Substitutions in a minibinder for a TrmB domain protein

The target is a bacterial transcription regulator TrmB N-terminal domain-containing protein.

Target sequence: MNLQEDLKSLGLFPREVKVYLYLLEQGISTPPQIAQGTGIARTNSYNILQDLKEKGLIEEQQKGKRKAYIAKDPEALLRSVEKRHETIERILPDLRAFHAAQKNKPKITFYDGLEQIQEIYWQSLETKNKILHAIGSTKHMSEVMPEFYTKFFEEIHKREIVLHDLLTPASGKEGLPQAQAILKGMYTFQILPEKYKNIPTDILIWDDNIALITFQQPIFGTVLNNKLLAETFRIIFQVMWDGLQR

Starting binder sequence: FQELIDGAAVIQQTIDWFKADKAAADRRIAEDPGGPGIEETRALSRDLGLGIRMLQAFLAVFNSEIASQ

Computed backbone of the complex, before any changes:
Amino acid sequence: MNLQEDLKSLGLFPREVKVYLYLLEQGISTPPQIAQGTGIARTNSYNILQDLKEKGLIEEQQKGKRKAYIAKDPEALLRSVEKRHETIERILPDLRAFHAAQKNKPKITFYDGLEQIQEIYWQSLETKNKILHAIGSTKHMSEVMPEFYTKFFEEIHKREIVLHDLLTPASGKEGLPQAQAILKGMYTFQILPEKYKNIPTDILIWDDNIALITFQQPIFGTVLNNKLLAETFRIIFQVMWDGLQR
Amino acid sequence: FQELIDGAAVIQQTIDWFKADKAAADRRIAEDPGGPGIEETRALSRDLGLGIRMLQAFLAVFNSEIASQ
Repeated sequence: MNLQEDLKSLGLFPREVKVYLYLLEQGISTPPQIAQGTGIARTNSYNILQDLKEKGLIEEQQKGKRKAYIAKDPEALLRSVEKRHETIERILPDLRAFHAAQKNKPKITFYDGLEQIQEIYWQSLETKNKILHAIGSTKHMSEVMPEFYTKFFEEIHKREIVLHDLLTPASGKEGLPQAQAILKGMYTFQILPEKYKNIPTDILIWDDNIALITFQQPIFGTVLNNKLLAETFRIIFQVMWDGLQR
Repeated sequence: FQELIDGAAVIQQTIDWFKADKAAADRRIAEDPGGPGIEETRALSRDLGLGIRMLQAFLAVFNSEIASQ
């Protein structure tokens, strides 16, 4: 076994290992004696001795007019480890709290331009419970991507996905007849009040995902993945839906 | 009613997390504008800015519903 490597693994720098072993072997020594015996520059010796003293591995003593140092019983290494263990136990709950807070942070993915936006819609078709909630304007989608719009709604029907849709008033006039024709009985919708006619962002909710999509400059989308956030958006959806009951 | 307030808080926390991410990216750009991966960092900052604005726009609609209660 390499004693020097083992001491380094316990948190001693290489020069600290040299000084510590020197003191264990030679006994009480002054900084000049330590520098001579170890080959370490005298100016560095003071910092090394201070660090070893703070670690509880050596003691300072007075030898005449000079300071001298002696290694403590090597069991001091064991006590140093015990103190570090106690410190870790004390702080560990706080560190775990930081880690848990980060786990609650939503993952975010960005989609730029029409081609990448289409990928969001394709991802929504992978819904595990075959439910998709949407808020916004089928009008924007049908105007910007008419062939994709048709294919998307055909896939919803083919996959037997139930679409729950909160539509802008304009979508009720222009996009809705096309969606109803494709989806037949698998489409539920309500028309949002006129004050929402200019909603700038379309929203899709499926599984643990929320997509936010704009078809106005810049054409951009983001998908947030988080269970709590997706549930929050579904609750908001349901509050809006229930508020429109007849 | 309480469900709307709780929902607004969850969305605001999400905004705050991403604002912190954007601020960190912006500081990195300012401190090391020629650093490794800096173009990816600039792209991230722009994308986060857009995503934050989209969330804020939705929250503003949602807060309007709360205020109307």

All structures and binding outcomes described here are computed, not measured.

The first trial combines Trp17→Met in the binder's first helix with Asp47→Arg in its second. With both in place, predicted binding is far weaker than for the parent, meaning the best design so far, here the starting sequence. In the parent, Trp17 lies against target Asn104, Lys105 and Pro106, and Asp47 against target Phe110 and Phe220. The variant cannot be placed reliably on the target, so there are no new contacts to explain the loss. Neither substitution is kept.

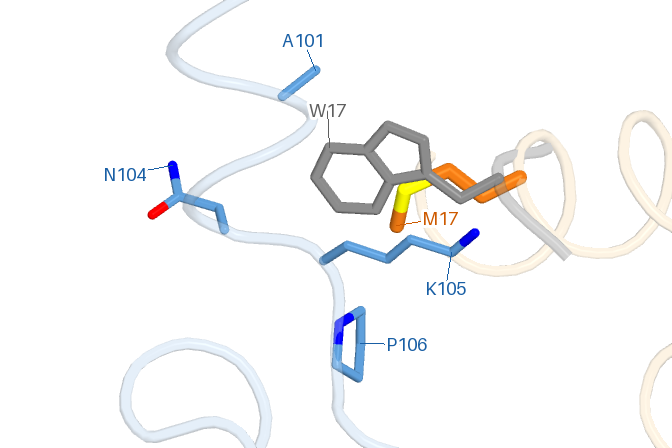
Trp17→Met beside target Ala101, Asn104, Lys105 and Pro106, with the old side chain in gray, the new one in orange and target residues in blue. These views use one predicted model apiece and draw its polar contacts as dashes; the text counts only contacts that most of the models share.

Trial 2, Asp47→Gln, shows a large loss in predicted affinity. The longer, neutral side chain still meets target Phe110 but leaves Phe220. Binder Phe18 also loses target Lys105 and Pro106, although binder Trp17 gains target Ala101. Looser packing along both helices may account for the result, and the parent stays.

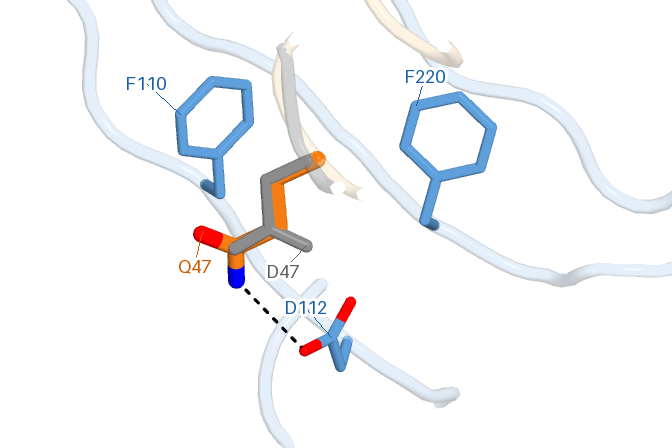
Asp47→Gln with target Phe110, Asp112 and Phe220.

For Asp47→Ala, in trial 3, the prediction is a steep decline from the parent. Alanine touches both target Phe110 and Phe220, as aspartate does, so any explanation probably lies farther out: binder Phe18, Leu48 and Leu50 part from target Lys105, Phe110 and Pro218, respectively. The substitution is set aside.

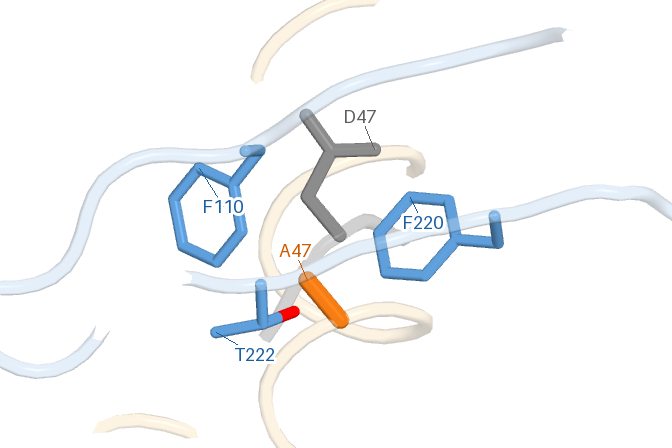
Asp47→Ala with target Phe110, Phe220 and Thr222.

Trial 4 places Gly51→Thr in the second helix, and there is reason to expect stronger binding. Glycine, lacking a side chain, only grazes target Phe220, whereas threonine reaches Ile108 and Thr222 on the target's strands. Binder Leu44 also gains target Phe110, while binder Phe18 and Met54 lose target Pro106 and Ile213, respectively. Threonine probably fills space that glycine leaves empty, and its methyl and hydroxyl groups suit a partly nonpolar, partly polar site. This variant becomes the parent.

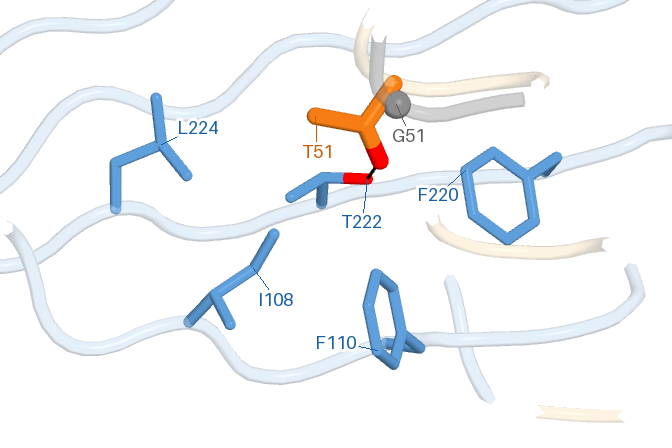
Gly51→Thr with target Ile108, Phe110, Phe220, Thr222 and Leu224.

Judged against that parent, Phe1→Ser with Asp47→Arg, in trial 5, confers improved predicted binding. Neither residue at position 1, the binder's tip, makes a lasting target contact. Asp47 sits close to target Asp112, a like charge, whereas arginine forms a salt bridge with it and still rests on target Phe110 and Phe220. Binder Phe58 also gains target Ile135. Relief of charge repulsion is a plausible contributor, although the trial does not separate the substitutions. Both are carried forward.

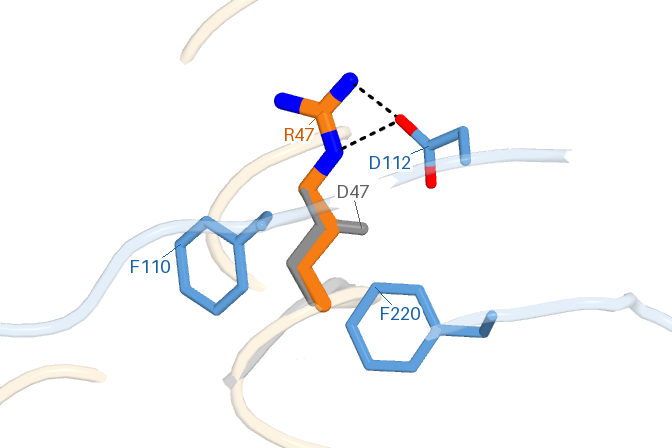
Asp47→Arg with target Phe110, Asp112 and Phe220.

With Leu50→Phe and Leu55→Pro in place, in trial 6, modelled binding is far weaker than for the parent. Phenylalanine keeps the contacts of Leu50 with target Pro218 and Phe220. Leu55, however, nestles against target Leu212 and Leu224, and proline scarcely reaches even Leu212. Binder Met54 also loses target Thr214 and Phe220. Proline lacks the backbone amide hydrogen that a helix needs, making it the likelier cause, though it is not tested alone. Both substitutions are dropped.

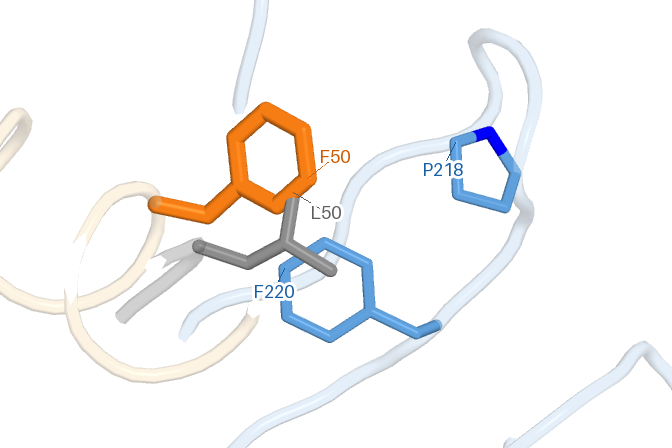
Leu50→Phe with target Pro218 and Phe220.

Trial 7, Phe62→Val near the end of the second helix, shows a gain in predicted affinity. Both side chains contact target Ile236. With valine present, binder Glu3, Leu4 and Met54 reach target Val239, Ile236 and Ile213, respectively, while binder Val10 leaves target Leu228 and Leu229. The smaller side chain may let the beginning of the binder's first helix settle closer to the target. The variant becomes the parent.

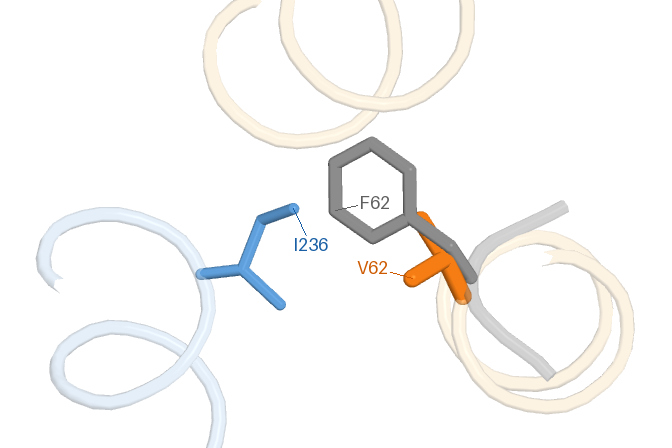
Phe62→Val with target Ile236.

For Glu3→Leu with Arg47→Gln, in trial 8, predicted affinity shows no real departure from the parent. Leucine, in the first helix, lies against target Ile235 and Val239 just as glutamate does. Glutamine stays on target Phe110 and Phe220 and replaces the salt bridge to target Asp112 with a hydrogen bond. The preserved packing may explain the tolerance, and the parent is retained.

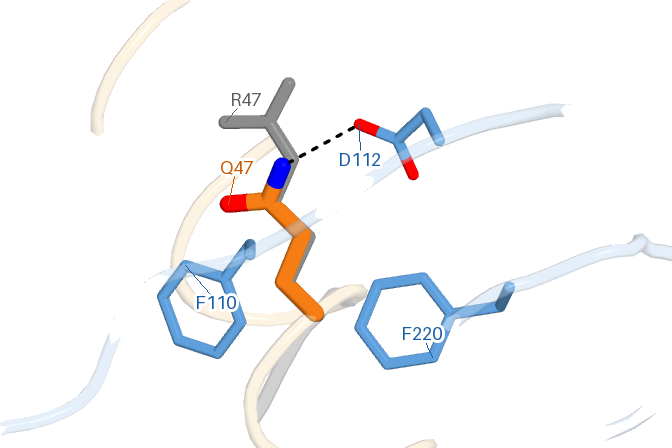
Arg47→Gln with target Phe110, Asp112 and Phe220.

Trial 9 pairs Trp17→Gln with Ser64→Ala, and binding is expected to be about as strong as before. Glutamine keeps target Ala101 and Lys105 but gives up the tryptophan's contacts with Asn104 and Pro106. Alanine, late in the second helix, cannot make the serine's hydrogen bonds to target Lys195 and Tyr196. Packing is lost elsewhere too, so the contacts do not explain the unchanged outcome. Neither substitution is adopted.

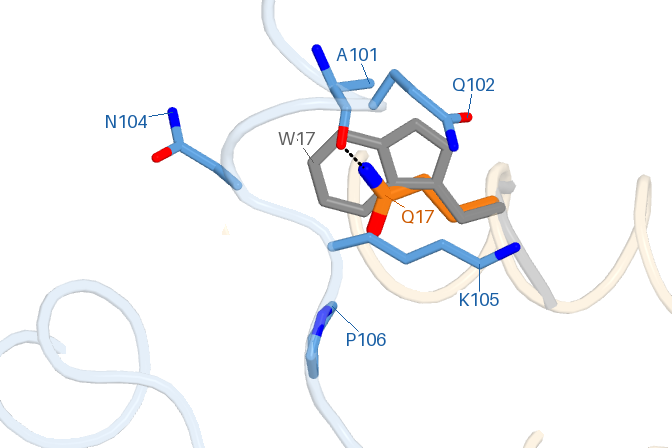
Trp17→Gln with target Ala101, Gln102, Asn104, Lys105 and Pro106.

Judged against the parent, Glu65→Phe, in trial 10, confers essentially no change in predicted binding. Glutamate, at the end of the second helix, forms a salt bridge with target Lys195 and a hydrogen bond with Tyr196. Phenylalanine gives these up, keeps target Met240 and adds Leu244. Nonpolar contact may offset the lost polar bonds. The parent stays.

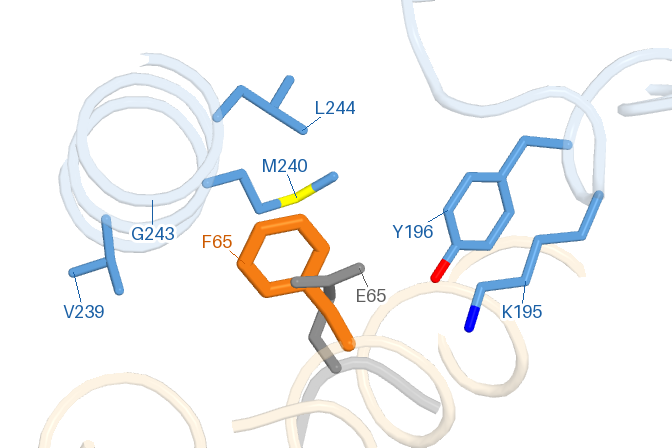
Glu65→Phe with target Lys195, Tyr196, Val239, Met240, Gly243 and Leu244.

With Gly7→Ala and Glu65→Met in place, in trial 11, computed binding is about the same as for the parent. Alanine, in the first helix, rests on target Ile236, which glycine only brushes. Methionine leaves target Lys195 and Tyr196 and lies along Ile236, Val239 and Met240. Elsewhere, the contact changes that accompanied Phe62→Val are reversed. Gains and losses may cancel, and the pair is not kept.

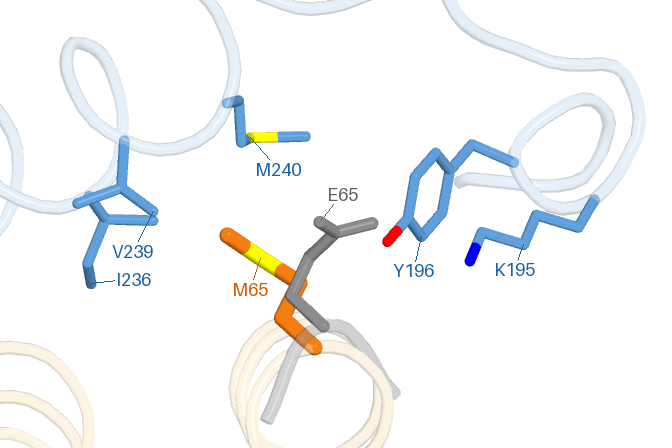
Glu65→Met with target Lys195, Tyr196, Ile236, Val239 and Met240.

Trial 12, Arg47→Tyr, shows little change in predicted affinity. Tyrosine keeps the packing against target Phe110 and Phe220 and hydrogen bonds to Asp112 in place of the salt bridge. A positive charge therefore seems unnecessary here, although arginine remains in the parent.

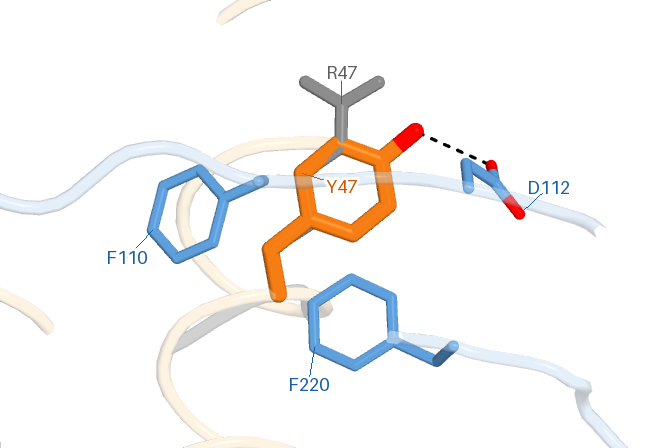
Arg47→Tyr with target Phe110, Asp112 and Phe220.

For Val10→Asn, in trial 13, the prediction is roughly level with the parent. Valine, in the first helix, leans on target Thr232, while asparagine hydrogen bonds to it. Threonine offers both a methyl and a hydroxyl group, which may be why either partner serves. Valine is retained.

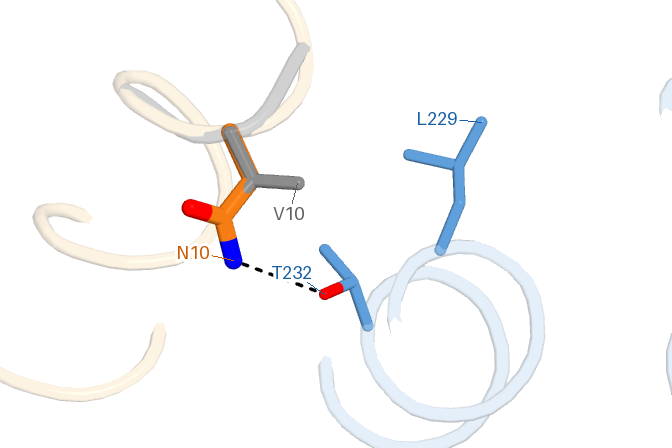
Val10→Asn with target Leu229 and Thr232.

Trial 14 combines Leu50→Glu with Thr51→Val, and there is reason to expect neither stronger nor weaker binding. Glutamate keeps target Phe220 but loses Pro218. Valine forfeits the hydrogen bond that threonine makes to target Thr222 in this parent, yet still touches that residue and Ile108, and adds target Phe110 and Phe220. Filling the space at position 51 may matter more than the hydroxyl, though the two substitutions could be masking each other. The parent is unchanged.

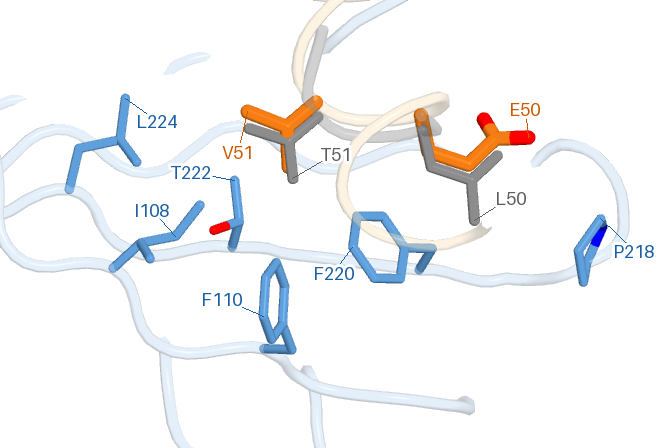
Thr51→Val and Leu50→Glu with target Ile108, Phe110, Pro218, Phe220, Thr222 and Leu224.

Judged against the parent, Arg47→Gln alone, in trial 15, confers no appreciable change in predicted binding and is not adopted. A hydrogen bond again replaces the salt bridge to target Asp112, and contact with Phe110 and Phe220 persists. In trial 2, the same residue misses target Phe220 and fares far worse than aspartate, which suggests that the effect of position 47 depends on the rest of the binder.

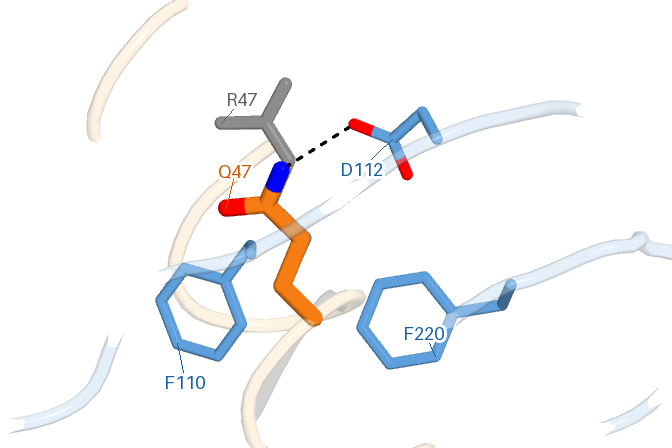
Arg47→Gln with target Phe110, Asp112 and Phe220.

With Ser64→Tyr in place, in trial 16, modelled binding is about the same as for the parent. Serine hydrogen bonds to target Lys195 and Tyr196, whereas tyrosine simply lies against them. Binder Val61 also loses its backbone hydrogen bond to target Tyr196 and its contact with Met240. The broad ring may compensate for these losses, and serine stays.

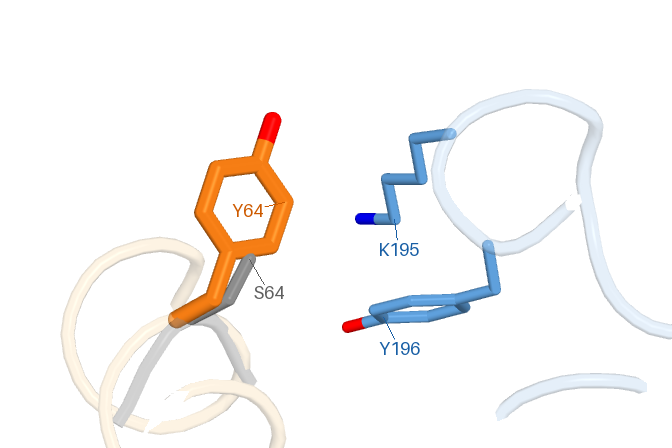
Ser64→Tyr with target Lys195 and Tyr196.

The best design overall is that of trial 7, which carries Phe1→Ser, Asp47→Arg, Gly51→Thr and Phe62→Val. It is predicted to bind far better than the starting sequence, and its interface is modelled with confidence.

Final binder sequence: SQELIDGAAVIQQTIDWFKADKAAADRRIAEDPGGPGIEETRALSRRLGLTIRMLQAFLAVVNSEIASQ

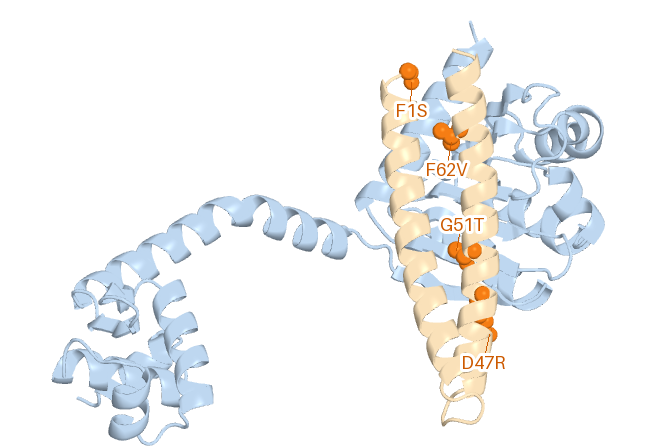
The whole final complex, with the target in pale blue, the binder in pale orange and side chains that differ from the start as orange spheres.

The predictions favor a binder whose second helix lays a largely nonpolar face on the target. Binder Leu48, Met54, Leu55 and Phe58 cover target residues including Phe110, Leu212, Phe220 and Phe233, supported by Leu4, Ile11 and Phe18 from the binder's first helix. The evidence for most of these is their modelled contacts alone. The clearest preferences are for a small branched side chain at position 51, facing target Ile108 and Thr222, and for valine over phenylalanine at position 62, facing target Ile236.

In that setting, binder position 47 is served about equally by arginine, glutamine or tyrosine, each of which spans target Phe110 and Phe220 and offers a polar partner to Asp112. Binder positions 3, 7, 10, 17, 50, 64 and 65 each accept some change without predicted gain, several only as part of a pair. The predictions argue against leaving a gap at position 51 or putting a bulky ring at position 62 and, less directly, against a negative charge beside target Asp112 once position 51 is filled, or a proline within the second helix.